# Tuning a minibinder against an SMI1/KNR4 family protein

Our starting design is a 64-residue helical minibinder, set against an SMI1/KNR4 family protein from Bacteroidota. All structures and changes in binding here are computed, and none has been checked by experiment.

Target: MTIKYLQQLRDNPISYSKNNKELQFKIEGIPESEIQQLELTWNNGNLFPQVLKELLFLAGNFCYVCDYGPNDSQQEMQEWVREHLEDSNRSINRPFYAFDVWGGLNFLFIYLDEGDNPNVFQALPYCDDDDWIIPLTKTIQNIIEIGINRVKIGQNPY

Starting binder: MYERLRFLALQYFTIEEAEEIIEEFEKEYEELQKKNASKDELRKLRAAYYFKIKYLKEKKKKKN

The binder lies mainly on target loops. Its helix 1 places F7 among the target's aromatic F25, F62, Y64 and Y158, while R4 hydrogen-bonds to target backbone. From helix 3, R43, R46 and K54 form salt bridges with acidic target residues.

Each step adds mutations to the parent sequence, the best design so far, and is compared with it.

## Helix 3 and the acidic patch

Problem: What do R43A and R46E do to helix 3?

Solution: They are expected to hurt, and the binder cannot be placed reliably. In the parent, R43 pairs with target E83, and R46 with target D72 and E76. Alanine removes a positive charge and glutamate reverses another, probably a poor match for this acidic surface.

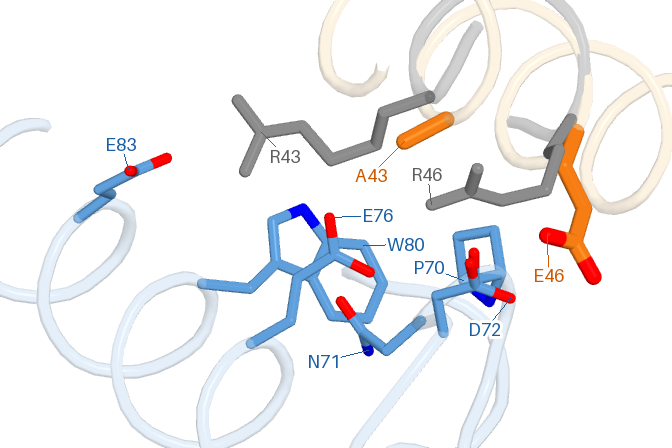
R43A and R46E overlaid on the parent's pose near target D72, E76 and E83, with old side chains gray, new ones orange and target residues blue. Here and below, any dashes link polar atoms that lie close in one sampled model; only those that persist from model to model count as bonds in the text.

Problem: How about R43K with K63S?

Solution: Predicted affinity is about the same, so the parent stays. Lysine preserves the salt bridge to target E83 and also leans on W80. Binder position 63 makes no lasting contact either way.

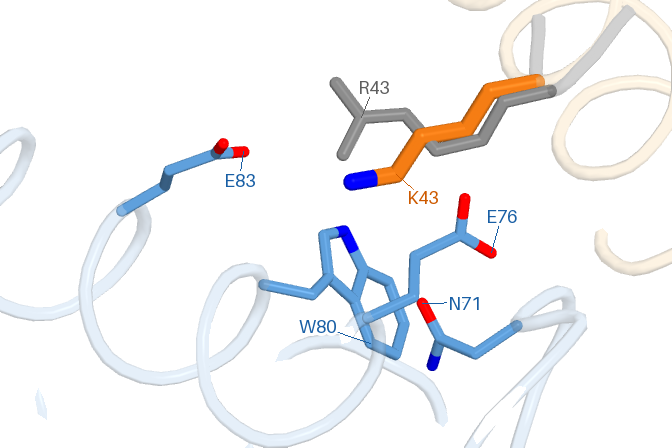
R43K beside target E76, W80 and E83.

Problem: What follows from Q11N in helix 1 plus R46Y and F51L in helix 3?

Solution: The variant is a poorer predicted binder, with an uncertain pose. Q11 only grazes the target, whereas F51 rests on target G103 and G104. Tyrosine cannot replace R46's salt bridges, a plausible but unisolated cause.

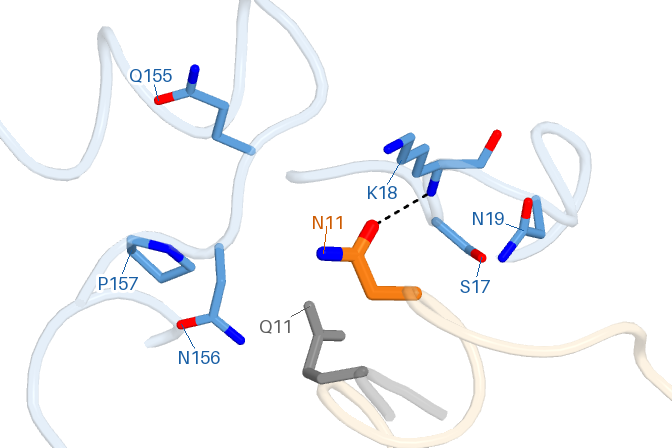
Q11N near target S17, N19, N156 and P157.

## Helix 1 and its helix 3 neighbours

Problem: Where do R4D and Y50F take the design?

Solution: Predicted affinity is far lower, and no dependable pose emerges. R4 hydrogen-bonds to the backbone of target N61 and N71, and Y50 to target D67. Aspartate is short and oppositely charged, and phenylalanine lacks the hydroxyl, so either could be responsible.

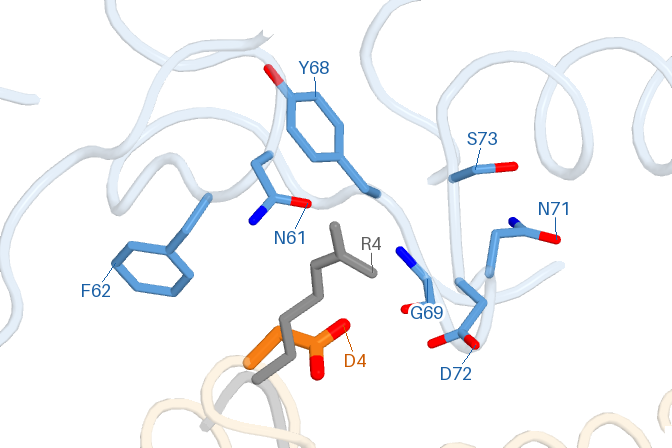
R4D overlaid on the parent's pose near target N61, F62 and N71.

Problem: What is the effect of L8V, L10M and R46N?

Solution: The predicted effect is negative, and the binder's placement is unclear. In the parent, L8 lies against target Y158, and L10 against L23 and F25. Their replacements remain hydrophobic, which makes the lost charge at 46 the likelier suspect.

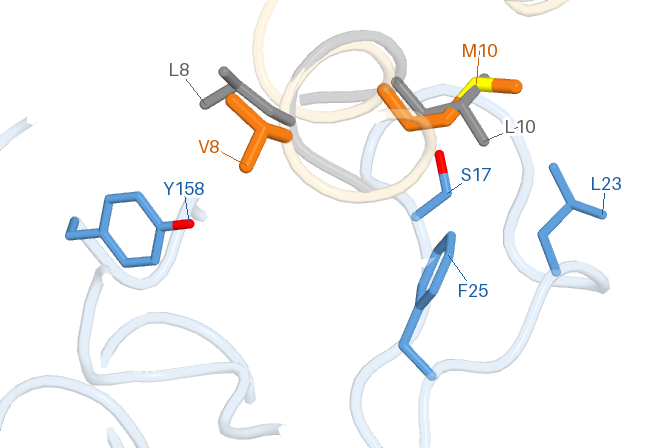
L8V and L10M overlaid on the parent's pose near target L23, F25 and Y158.

Problem: How does the design respond to Y12T and K54L?

Solution: The modelled interface improves, and this becomes the parent sequence. L54 gives up lysine's salt bridge with target D67 and settles against G103, while R4 gains contact with target Y68. Position 12 stays marginal. A nonpolar side chain may suit the exposed backbone of a glycine, though the two mutations share the credit.

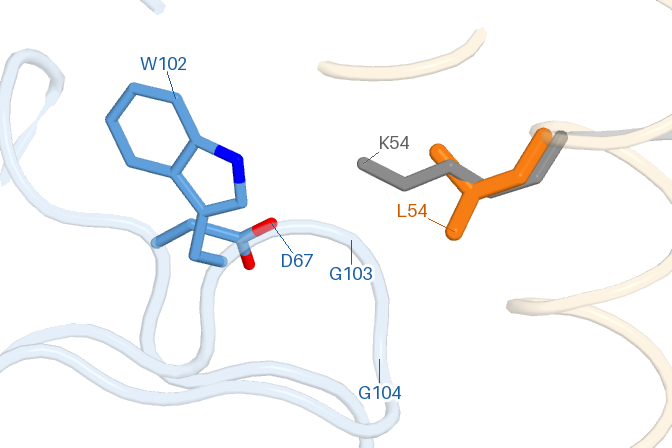
K54L beside target D67 and G103.

Problem: What happens with M1E and R4Q near the N-terminus, plus I15N in helix 2?

Solution: Predicted affinity is lower. E1 trades packing on target P70 for a likely repulsive spot near D72. Q4 hydrogen-bonds to the backbone of target C63 instead of G69 and N71, arginine's partners in this parent. N15 loosens isoleucine's contact with target N20 and L23.

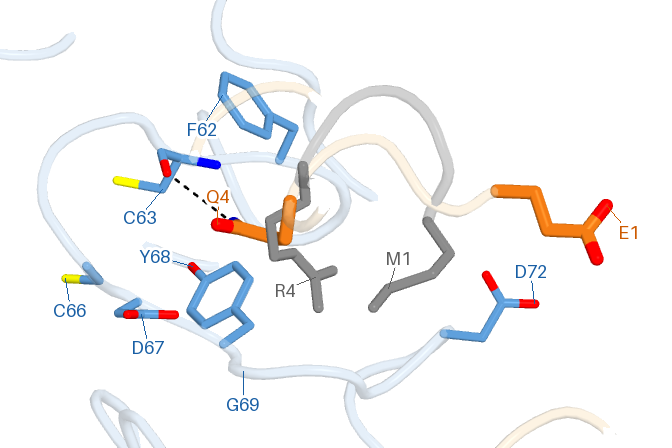
M1E and R4Q near target F62, C63, Y68 and D72.

Problem: What comes of combining R6L, F7H and A47V?

Solution: The result is a far better predicted binder and the new parent sequence. Yet the mutated positions keep much the same target partners: L6 has F25, H7 the aromatic cluster, and V47 has P70 and W80. Q11 gains a backbone hydrogen bond to target N156 and packs against Y158. A snugger fit is possible, but the contacts single out no one mutation.

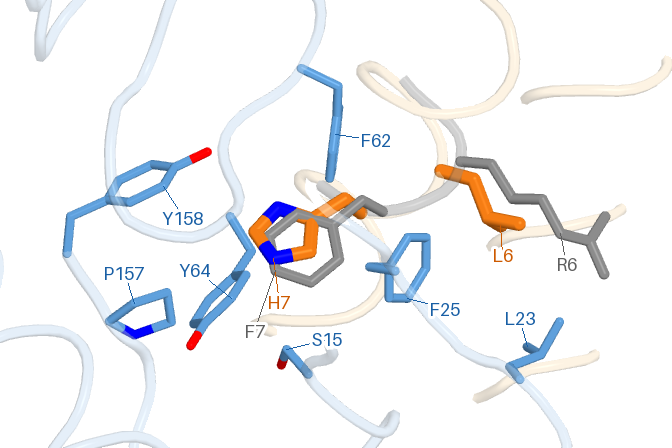
R6L and F7H among target F25, F62, Y64 and Y158.

## The face toward target P70 and W80

Problem: How do R46L and F51Q fare in helix 3?

Solution: They are expected to hurt badly, and the pose becomes unreliable. Leucine can supply neither R46's salt bridges nor its hydrogen bond to the backbone of target P70. Glutamine removes the ring that lies on target W80 and G104.

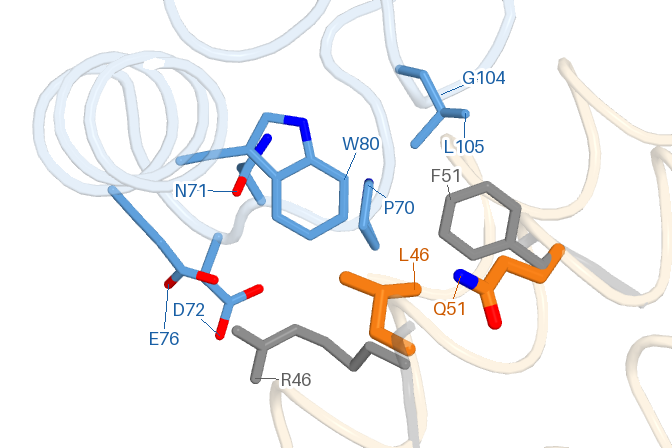
R46L and F51Q overlaid on the parent's pose near target D72, E76, W80 and G104.

Problem: And two tyrosines, L6Y and R46Y?

Solution: The predicted effect is strongly negative, with no trustworthy pose. A larger ring might crowd target F25, where L6 sits. More telling, the loss of R46's charge again accompanies a decline, this time with a different companion mutation.

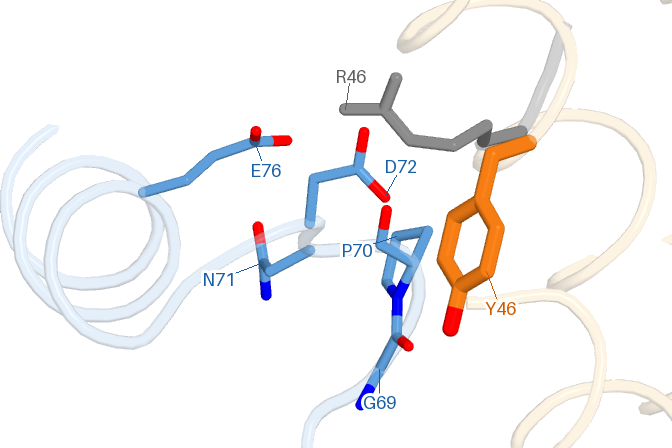
R46Y overlaid on the parent's pose near target P70, D72 and E76.

## Helices 1 and 2 along the target loops

Problem: What do L5F and I15L bring?

Solution: Predicted affinity is higher, and both are carried into the parent sequence. F5 just reaches target P70, where leucine had no stable contact. L15 brushes target N20 and L23, much as isoleucine did. Such light contacts do not explain the gain.

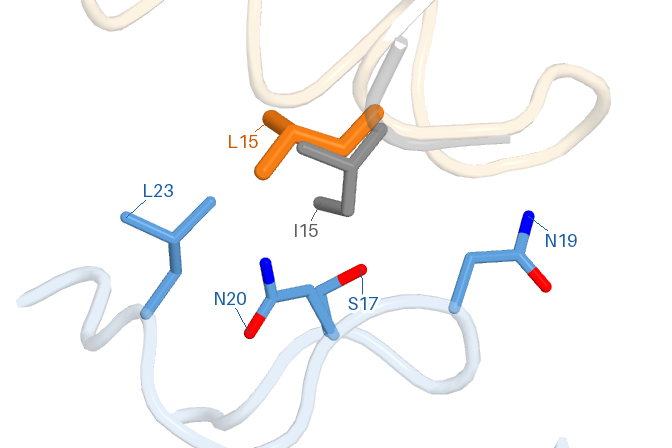
I15L beside target N19, N20 and L23.

Problem: What about L10G, E31A and L56A, one in each helix?

Solution: The modelled interface deteriorates sharply. G10 keeps the backbone hydrogen bond to target N19 but has no side chain to cover S17 and F25, and glycine tends to destabilize helices. Positions 31 and 56 lie off the interface, though they could affect the fold. F51 and L54 also lose contact with target W80 and G103, respectively.

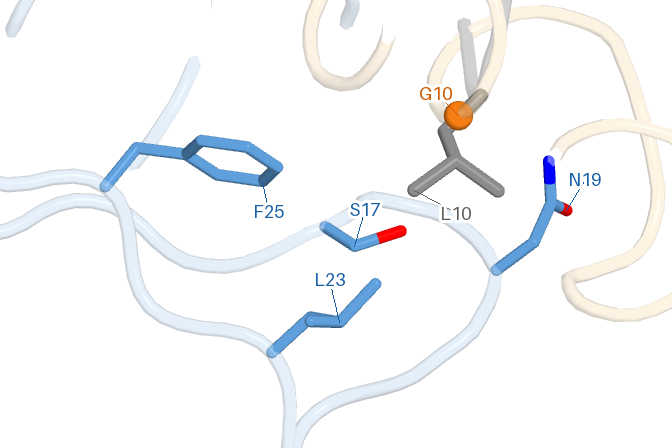
L10G near target S17, N19 and F25.

Problem: How does helix 1 take E3W and Q11I?

Solution: This pair is expected to hurt. W3 loses glutamate's contact with target F25. I11 hydrogen-bonds through its backbone to target N19 instead of N156, and packs on F25 instead of Y158. With L6 also leaving F25, the helix seems to shift.

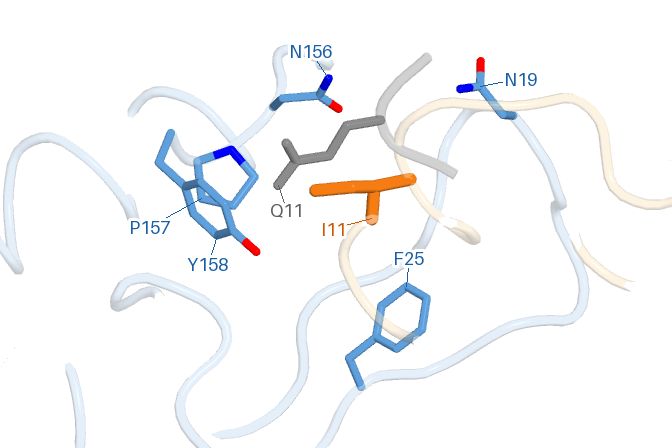
Q11I among target N19, F25, N156 and Y158.

Problem: What results from F5G, L6R and L15E?

Solution: The variant is a much poorer predicted binder. E15 gains a hydrogen bond to target N20, but G5 and R6 make no steady contact, and Q11 lets go of target N156. Arginine did touch target F25 in an earlier parent, so helix flexibility from the glycine may contribute.

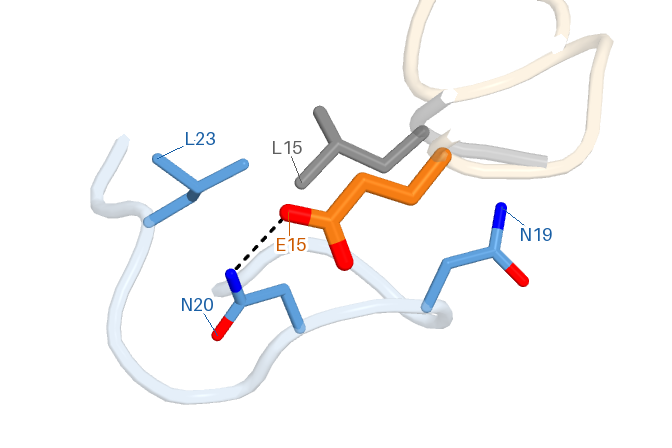
L15E beside target N19, N20 and L23.

## The arginines and the N-terminus

Problem: What does L15Q do alongside R46L?

Solution: Predicted affinity is much lower, and the binding geometry is in doubt. L15 has only glancing contact with the target, so the missing salt bridges from position 46 to target D72 and E76 are the more natural explanation.

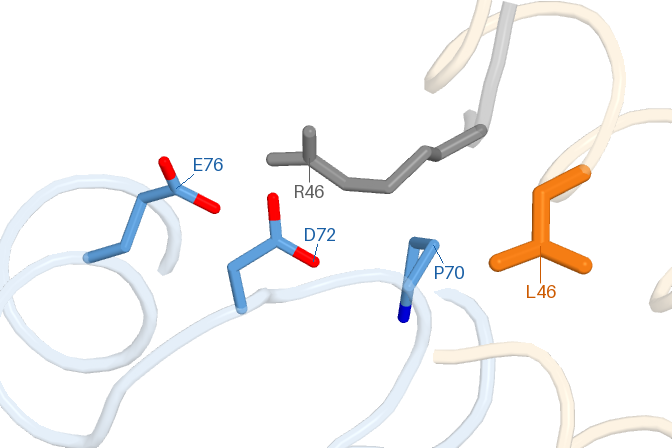
R46L near target P70, D72 and E76.

Problem: What changes with R43K and E58A?

Solution: The predicted effect is about neutral, and the parent is kept. K43 retains the salt bridge to target E83, swapping the one to E76 for packing on E76 and W80. Position 58 stays clear of the target.

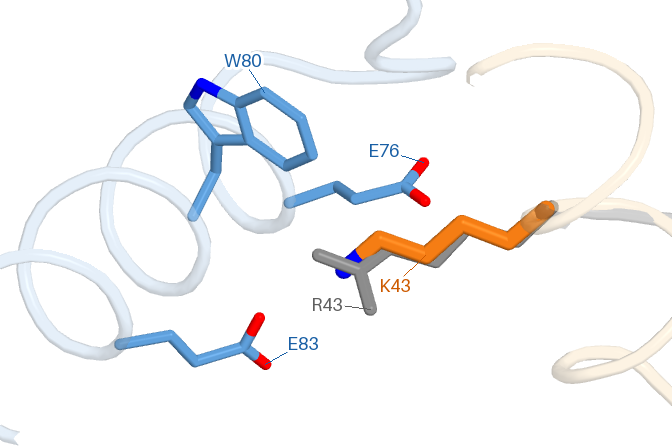
R43K among target E76, W80 and E83.

Problem: And if R43K comes with E3Q?

Solution: Predicted affinity is essentially unchanged, so neither is adopted. Q3 removes a negative charge near target E28 and touches F62 as well as F25, while K43 again pairs with target E83. Relieving that apparent repulsion brings no evident reward in this combination.

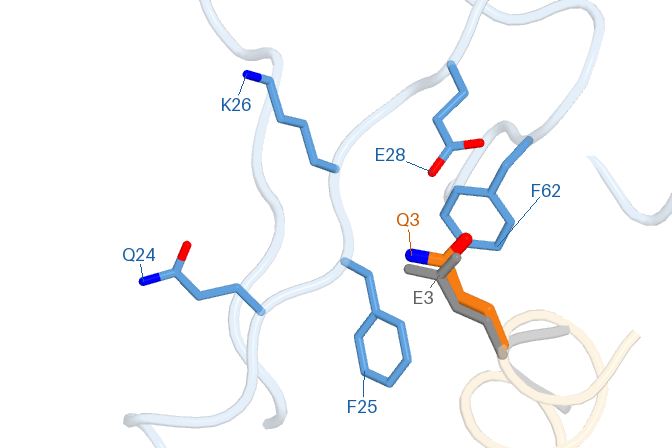
E3Q near target F25, E28 and F62.

Problem: What is the outcome of R4H with L10I?

Solution: The modelled interface deteriorates greatly. H4 finds new hydrogen bonds, including to target D67 and Y158, but abandons the N61 and N71 backbone. I10 loses the backbone bond to target N19, and M1, L6 and Q11 lose contacts too. The new bonds may come at the cost of displacing helix 1.

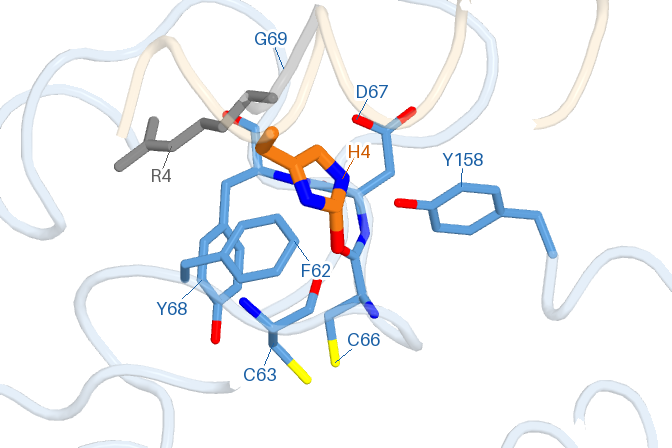
R4H among target F62, D67, Y68 and Y158.

## What this target wants

The best design carries L5F, R6L, F7H, Y12T, I15L, A47V and K54L. It is a far better predicted binder than the start, with a confidently modelled interface.

Final binder: MYERFLHLALQTFTLEEAEEIIEEFEKEYEELQKKNASKDELRKLRVAYYFKILYLKEKKKKKN

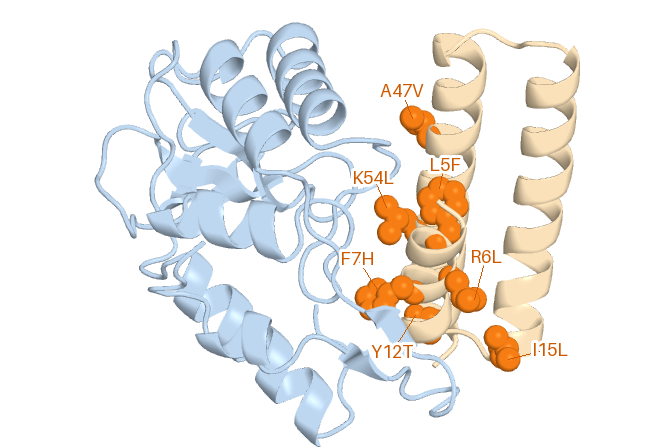
The final complex, with the target pale blue, the binder pale orange and side chains that differ from the start as orange spheres.

The predictions favor arginine at binder position 46, facing target D72 and E76, and at position 4, bonding to target backbone. Every variant that replaces either fares worse, though always with other mutations present. At position 43, either arginine or lysine serves to pair with target E83.

On helix 1, they favor L6 and L10 against target F25, H7 in the aromatic cluster, and Q11 beside target N156 and Y158. On helix 3, they favor nonpolar V47, F51 and L54 over target P70, W80, G103 and G104, with Y50 hydrogen-bonding to target D67.

The models argue against acidic residues near the target's acidic patch and against glycine in helix 1. They also caution against chasing new contacts that pull that helix away from its existing partners.